The target is a ubiquitin family protein from Parabasalia, and the sequence shown may be one domain of it.

Target: MDNLDNQNTQVKEDGQEDGAGTINITITDPQGDEVLFKIKRTAKMRRLFSAYCKRMSVDPDSMRFFHQGERINDDDTPDSLVLKDGAKIDAFVRQVAGAF

The binder is an antibody Fv, one heavy and one light variable domain, numbered sequentially along each chain.

Starting design: VH: QVQLKQSDAELVKPGASVKISCKASGYTFPNNAMHWVKQKPEQGLDWIGYIRIVNGSAKYNEKFKDKVTLTADKSSSTASMHLNSLTSEDSAVYFCKRWYNNGYYWGQGTTLTVSS VL: DILMTQSHKFMSTSVGDRVSITCKASQDVSNQLAWYQQKPGRSPKVLIYSATNRHTGVPDRFTGSGSGTDFTLTISNVQSEDLTDYFCQQSFGWPETFGVGTKLELK

Every structure and every statement about binding here comes from computation; nothing is measured.

The starting design sits across a target loop, Gln68 to Asn73, and the neighboring strands. On the heavy side, His35 hydrogen-bonds to target Glu70, Tyr50 to target Asn73, and Arg52 forms a salt bridge with target Asp76. Heavy Trp99 lies over target Gln68 and Gly69 and hydrogen-bonds to the backbone of Gln68. On the light side, Phe92 rests against target Phe66 and Phe92, while its backbone hydrogen-bonds to target Arg64. Light Trp94 covers target Arg71, Ile72 and Asn73, and light Gln27, Asp28, Ser30 and Gln32 line the edge. This design is the first template; a change enters the template only when its trial ranks better.

Trial 1 makes two changes in the second heavy loop, Y50I and R52Y. Tyr50 holds the hydrogen bond to target Asn73, and Arg52 the salt bridge to target Asp76. Variant heavy Y50I/R52Y is annotated as affinity-lowering, a prediction, and the template stands. The model gives neither new side chain a reliable position. A likely reason is that isoleucine cannot hydrogen-bond through its side chain and tyrosine carries no positive charge for Asp76.

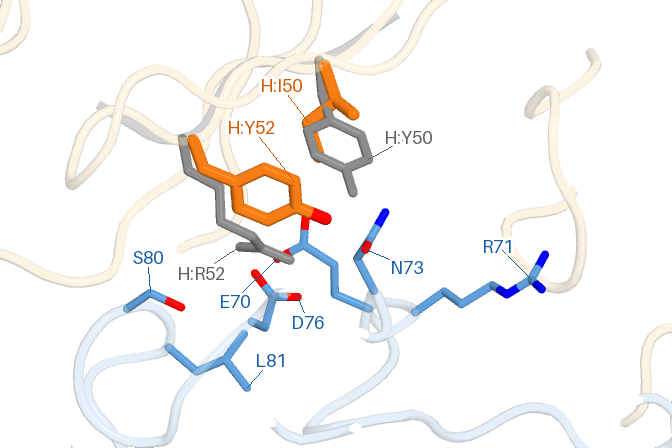
Heavy Y50I and R52Y laid onto the earlier design's pose, near target Glu70, Asn73 and Asp76, with old side chains gray, new ones orange and target residues blue. The close-ups each come from a single predicted structure, whose polar contacts are dashed; the text goes by what most predictions agree on, which may be fewer bonds.

Trial 2 changes light S30F. Ser30, in the first light loop, rests against target Phe92. Carrying light S30F, the binder is predicted to form a weaker interaction with the target than the template does, so serine stays. The placement of Phe30 is uncertain. Phenylalanine could in principle suit an aromatic neighbor, so the contacts do not explain the loss; its bulk may be hard to fit here.

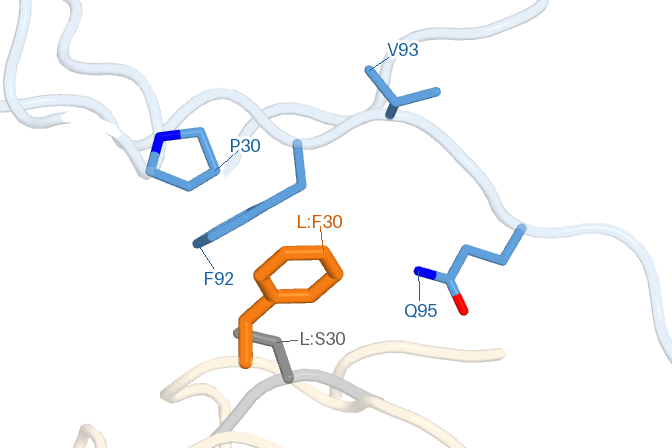
Light S30F beside target Pro30, Phe92, Val93 and Gln95.

Trial 3 pairs heavy V54L with light G93R. Heavy Val54 has no steady contact with the target, and light Gly93 only grazes target Arg64 and Arg71. Versus the template, the V54L/G93R variant is probably the weaker binder, by prediction, and neither change is kept. Neither new residue is placed with confidence. One plausible cause is repulsion between the new arginine and the two target arginines, though the pair leaves the blame unassigned.

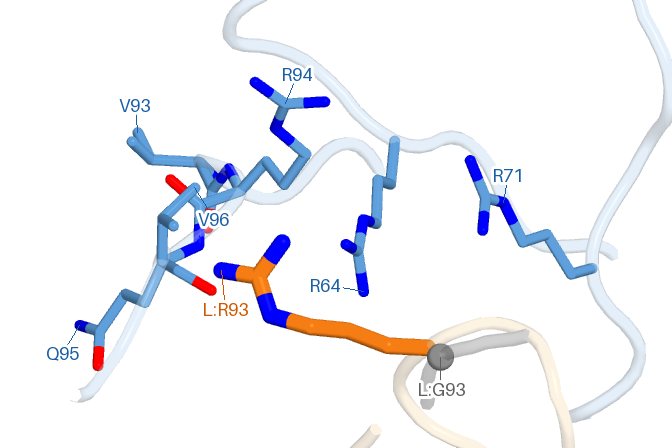
Light G93R laid onto the earlier design's pose, near target Arg64, Arg71 and Arg94.

Trial 4 joins heavy R52N to light Q27I. Arg52 makes the salt bridge to target Asp76, and light Gln27 leans on target Ala97. As a result of R52N/Q27I, predicted affinity toward the target is reduced, and the template is unchanged. No dependable pose emerges for either residue. Asparagine is shorter than arginine and uncharged, so the salt bridge cannot survive; that probably contributes, but the share owed to Q27I is unknown.

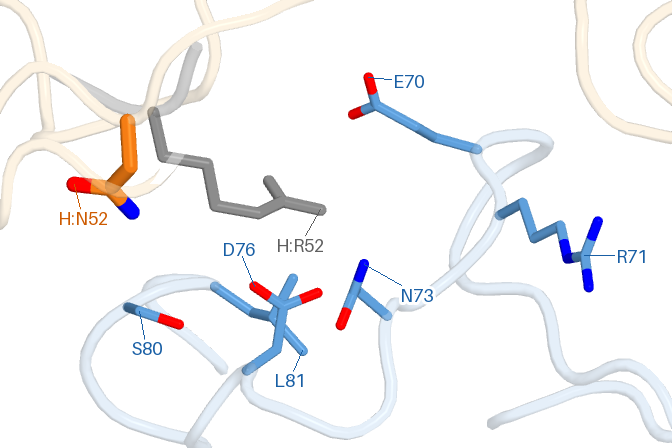
Heavy R52N laid onto the earlier design's pose, near target Glu70, Asp76 and Ser80.

Trial 5 changes heavy F29Y. Phe29, in the first heavy loop, makes only a glancing contact with target Val82. In our computational screen, heavy F29Y is predicted to weaken binding, and phenylalanine stays. Tyr29 has no trustworthy placement. The change adds one polar hydroxyl near a greasy valine, which may be unfavorable, but so slight a contact explains little.

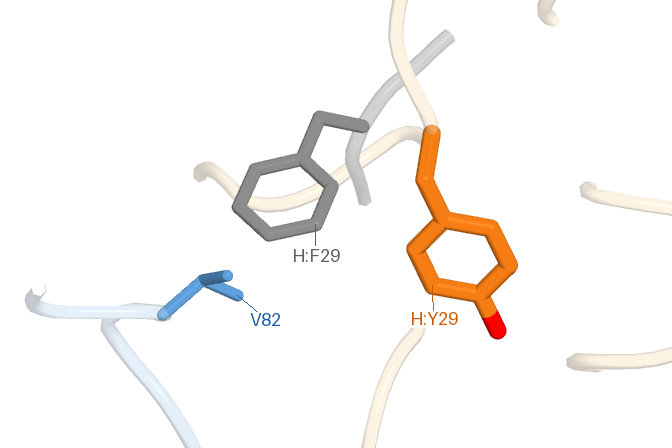
Heavy F29Y beside target Val82.

Trial 6 combines heavy W99Y with light N31I. Heavy Trp99 covers target Gln68 and Gly69 and hydrogen-bonds to the backbone of Gln68; light Asn31 has no lasting contact. Variant W99Y/N31I is annotated as affinity-enhancing, a prediction, and both changes enter the template. Tyr99 still covers Gln68 and Gly69 but loses the hydrogen bond, while light Ile31 now rests against target Phe92. That new hydrophobic contact may help, though the two changes are not separated.

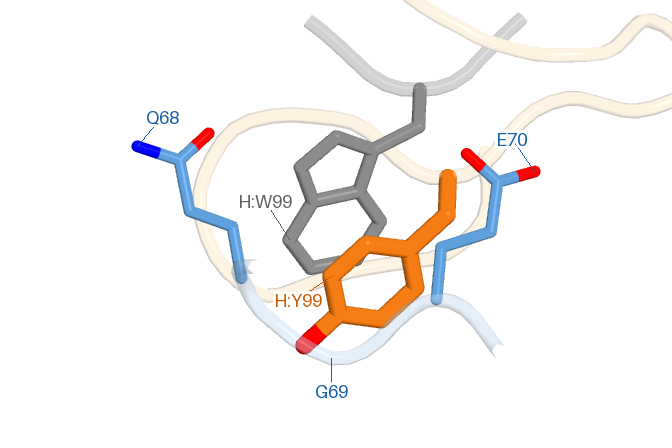
Heavy W99Y beside target Gln68, Gly69 and Glu70.

Trial 7 tests heavy K59W with light S30W. Heavy Lys59 brushes target Asn73, and light Ser30 rests against target Phe92. Carrying K59W/S30W, the binder is predicted to form an interaction about as strong as the template's, so neither change is adopted. Heavy Trp59 still merely brushes Asn73. Light Trp30 reaches target Phe66 as well as Phe92, and light Gln32 gains a hydrogen bond to the backbone of Gly69, but light Ile31 loses its contact with Phe92. Gains and losses plausibly cancel.

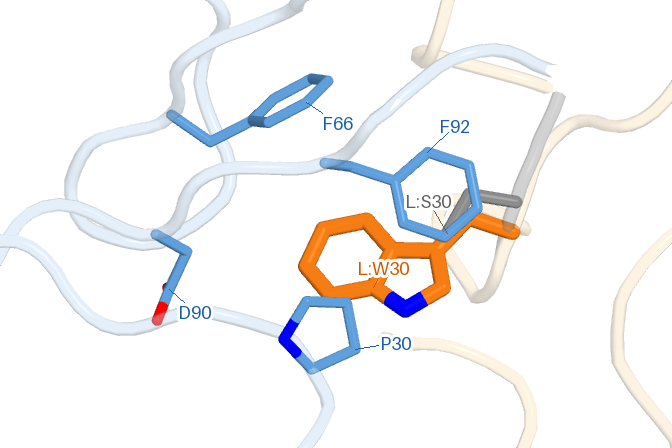
Light S30W beside target Phe66, Asp90 and Phe92.

Trial 8 makes heavy A33F and Y50Q together. The backbone of Ala33 hydrogen-bonds to target Glu70, and Tyr50 to target Asn73. Versus the template, the A33F/Y50Q variant is probably a far weaker binder, by prediction, and both changes are dropped. The model cannot settle either side chain. Glutamine is polar but lacks tyrosine's aromatic ring, and phenylalanine is much larger than alanine; either difference could disturb this site.

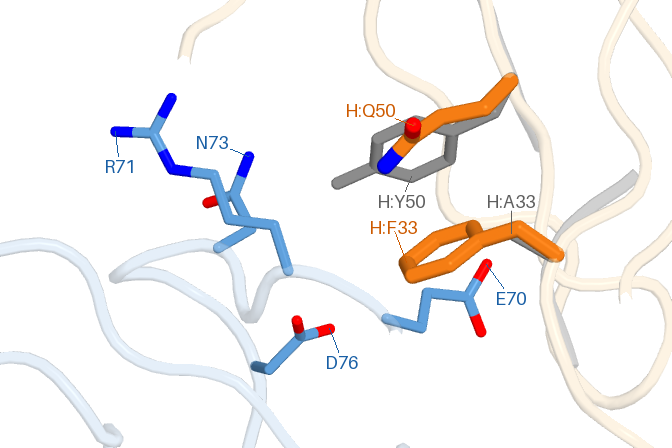
Heavy A33F and Y50Q laid onto the earlier design's pose, near target Glu70, Arg71 and Asn73.

Trial 9 makes heavy H35R and Y50R. His35 hydrogen-bonds to target Glu70, and Tyr50 to target Asn73. As a result of H35R/Y50R, much of the affinity toward the target is predicted to be lost, and the template holds. Both arginines lack a convincing pose. Two added positive charges in a region that already holds heavy Arg52 may repel one another, but the pair cannot show which change matters more.

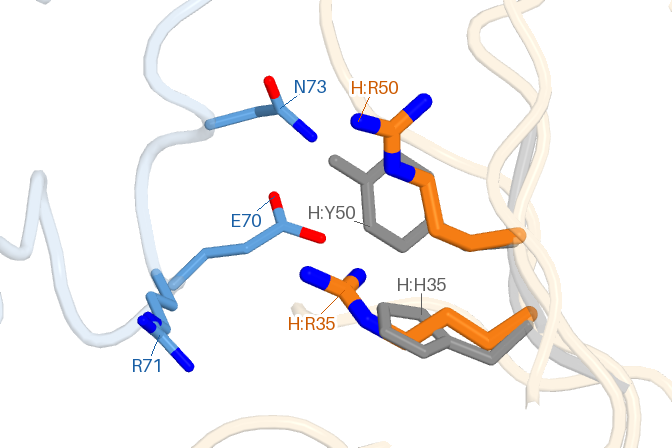
Heavy H35R and Y50R laid onto the earlier design's pose, near target Glu70, Arg71 and Asn73.

Trial 10 couples heavy R52G with light G93N. In the current template Arg52 forms salt bridges with both target Glu70 and Asp76; light Gly93 skims target Arg64 and Arg71. In our computational screen, R52G/G93N is predicted to weaken binding severely, and neither change is kept. Neither position is modelled reliably. Glycine has no side chain with which to answer the two acids, a probable cause, although G93N may also contribute.

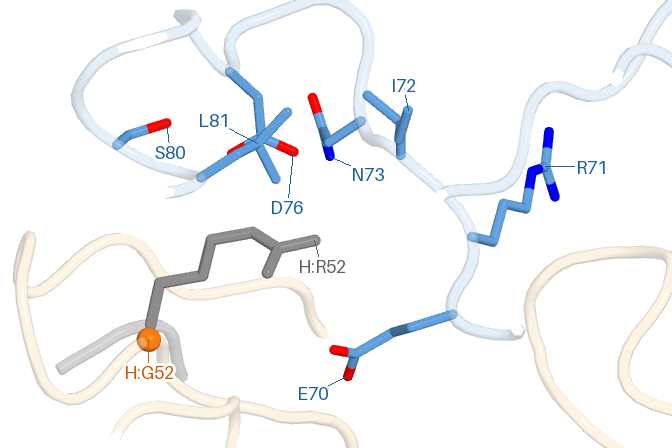
Heavy R52G laid onto the earlier design's pose, near target Glu70, Asp76 and Ser80.

Trial 11 joins heavy Y99D to light F92L. Heavy Tyr99 covers target Gln68 and Gly69. Light Phe92 touches target Arg64, Phe66, Phe92 and Arg94, and its backbone hydrogen-bonds to Arg71. Variant Y99D/F92L is annotated as strongly affinity-lowering, a prediction, and the template remains. Neither new residue finds a well-defined place. Leucine lacks the aromatic ring that faces target Phe66 and Phe92, which may matter, but this pair alone cannot say.

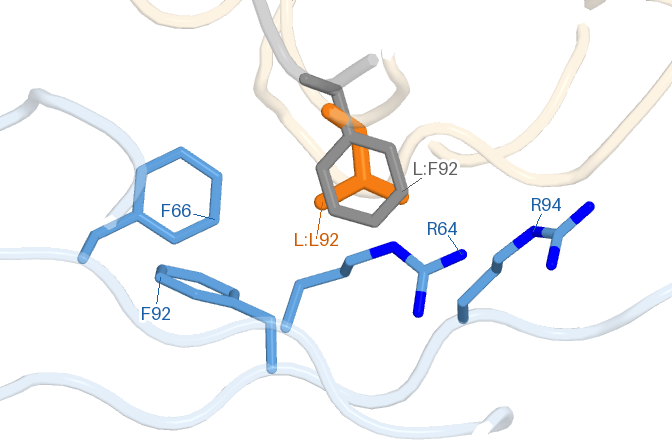
Light F92L beside target Arg64, Phe66, Phe92 and Arg94.

Trial 12 makes heavy Y99D alone. Tyr99 lies over target Gln68 and Gly69. Carrying heavy Y99D, the binder is predicted to form an interaction that roughly matches the template's, so tyrosine stays. Asp99 just grazes target Glu70, while heavy Tyr100 moves into contact with Gln68, which may compensate. Since Y99D costs little by itself, the steep loss in trial 11 points toward light F92L, or toward the two acting together.

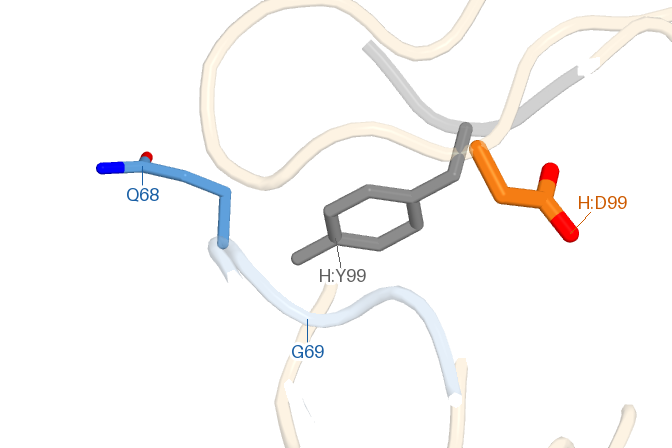
Heavy Y99D beside target Gln68 and Gly69.

Trial 13 makes heavy N32S and R52F. Asn32 lightly meets target Glu70, and Arg52 bridges Glu70 and Asp76. Versus the template, the N32S/R52F variant is probably a much weaker binder, by prediction, and both changes are discarded. The new side chains have no settled positions. Phenylalanine is large but uncharged, so it cannot replace the salt bridges; N32S remains a possible contributor.

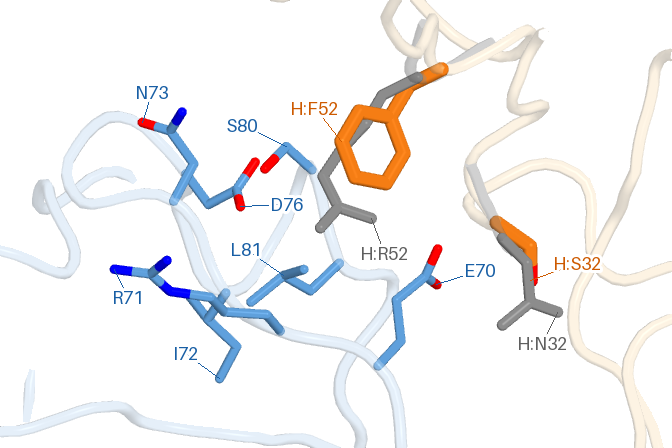
Heavy N32S and R52F laid onto the earlier design's pose, near target Glu70, Asn73 and Asp76.

Trial 14 changes light F92W. Phe92 touches target Arg64, Phe66, Phe92 and Arg94, with a backbone hydrogen bond to Arg71. As a result of light F92W, affinity toward the target is predicted to rise by a large margin, and tryptophan enters the template. Trp92 keeps those contacts, adds target Val93, and its backbone hydrogen-bonds to both Arg64 and Arg71. Heavy Asn102 also gains hydrogen bonds to the backbones of Gln68 and Gly69. The larger aromatic surface is the likely reason.

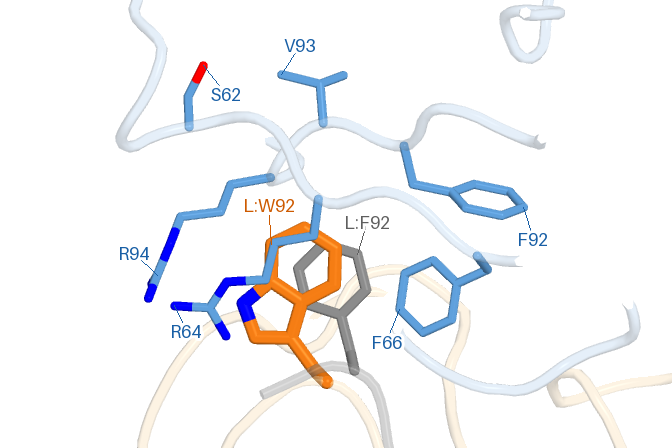
Light F92W beside target Arg64, Phe66, Phe92, Val93 and Arg94.

Trial 15 pairs heavy Y100M with light S30G. Heavy Tyr100 scarcely meets target Gln68, and light Ser30 grazes target Phe92 and Val93. In our computational screen, Y100M/S30G is predicted to weaken binding, and the template is kept. Met100 still scarcely meets Gln68, and Gly30 has no steady contact. Heavy Asn102 loses its contacts with Gln68 and Gly69, which probably accounts for part of the drop; which change causes this is unresolved.

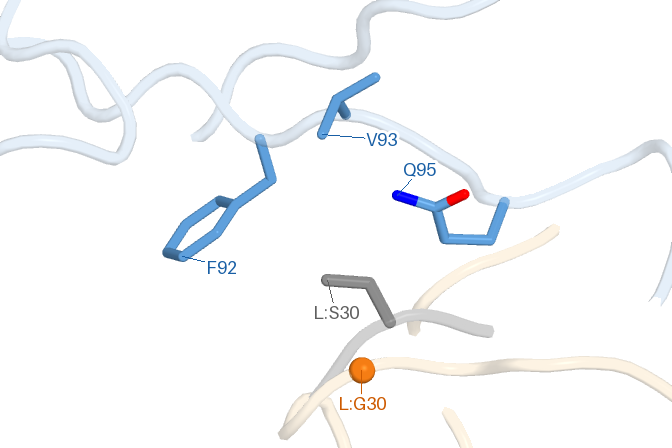
Light S30G beside target Phe92, Val93 and Gln95.

Trial 16 changes heavy Y50F. Tyr50 hydrogen-bonds to target Asn73. Variant heavy Y50F is annotated as strongly affinity-lowering, a prediction, and tyrosine stays. Phe50 has no steady contact, light Trp92 loses Val93, and light Trp94 loses Ile72; a new backbone hydrogen bond from light Asp28 to Arg94 does not make up for this. The change removes only a hydroxyl, so the lost hydrogen bond is the likely cause.

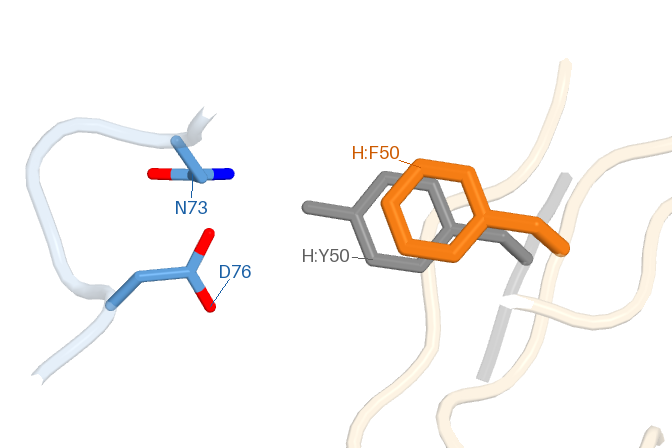
Heavy Y50F beside target Asn73 and Asp76.

Trial 17 combines heavy P30Y with light D28N. Heavy Pro30 brushes target Val82. Light Asp28 touches target Arg94 and Gln95 and hydrogen-bonds to the backbone of Gln95. Carrying P30Y/D28N, the binder is predicted to form an interaction about equal to the template's, and neither change is taken up. Tyr30 still brushes Val82, and Asn28 keeps its hydrogen bond. Yet heavy Asn102 loses its hydrogen bonds and light Trp92 loses Val93, so the contacts do not explain the level result.

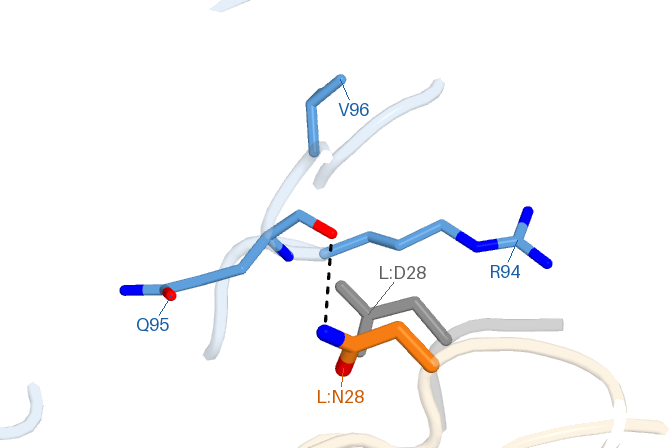
Light D28N beside target Arg94, Gln95 and Val96.

Trial 18 makes heavy N31D and N102Y. Asn31 grazes target Val82; Asn102 touches Gln68 and hydrogen-bonds to the backbones of Gln68 and Gly69. Versus the template, the N31D/N102Y variant is probably the stronger binder, by prediction, and both changes enter the template. Asp31 still only grazes Val82. Tyr102 keeps its backbone hydrogen bond with Gln68, covers Gly69 too, and hydrogen-bonds to target Asp90. Its larger, polar aromatic side chain may explain the gain, though N31D is not tested apart.

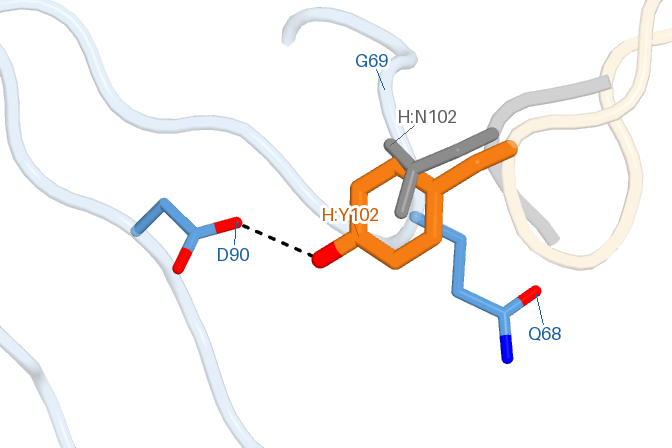
Heavy N102Y beside target Gln68, Gly69 and Asp90.

The overall best is the design from trial 18, predicted to bind far better than the start. It carries heavy N31D, W99Y and N102Y, and light N31I and F92W.

Final design: VH: QVQLKQSDAELVKPGASVKISCKASGYTFPDNAMHWVKQKPEQGLDWIGYIRIVNGSAKYNEKFKDKVTLTADKSSSTASMHLNSLTSEDSAVYFCKRYYNYGYYWGQGTTLTVSS VL: DILMTQSHKFMSTSVGDRVSITCKASQDVSIQLAWYQQKPGRSPKVLIYSATNRHTGVPDRFTGSGSGTDFTLTISNVQSEDLTDYFCQQSWGWPETFGVGTKLELK

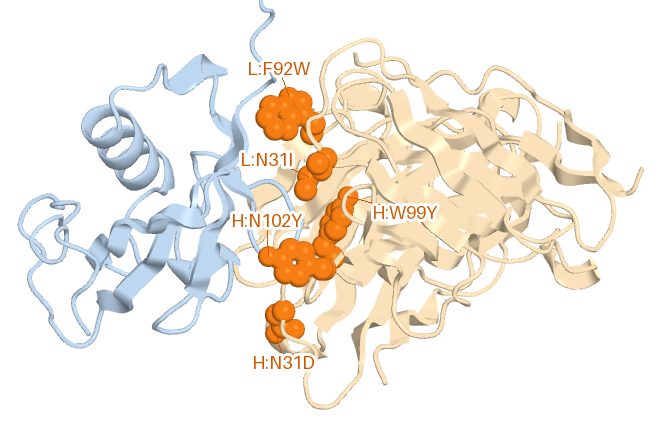
The whole final complex, with the target pale blue, the binder pale orange, and side chains that differ from the start shown as orange spheres.

For this target, the predictions favor an aromatic light chain against the strands and a polar, charged heavy chain around the loop. Light position 92 wants a large aromatic: tryptophan outranks phenylalanine in a single-change trial, and leucine is suspect. Heavy position 50 wants tyrosine with its hydroxyl; phenylalanine alone fails badly in the computation, and isoleucine, glutamine and arginine all fall in paired trials. Heavy position 52 appears to want arginine, facing Glu70 and Asp76. Tyrosine, asparagine, glycine and phenylalanine there all accompany losses, though always beside a second change.

Other lessons are softer. Heavy tyrosine at 102 and light isoleucine at 31 come with predicted gains, but each arrives with a partner. Heavy position 99 tolerates tyrosine or aspartate. Light position 30 follows no simple size rule: phenylalanine alone ranks worse, tryptophan holds level in a pair, and glycine falls in a pair. Heavy Phe29 is best left alone, and heavy His35 and Ala33 are worth keeping until tested singly. The predictions also advise caution with added positive charge at light position 93, near the target's arginines, and with any change that strips heavy Tyr50 or Arg52 of its polar partners.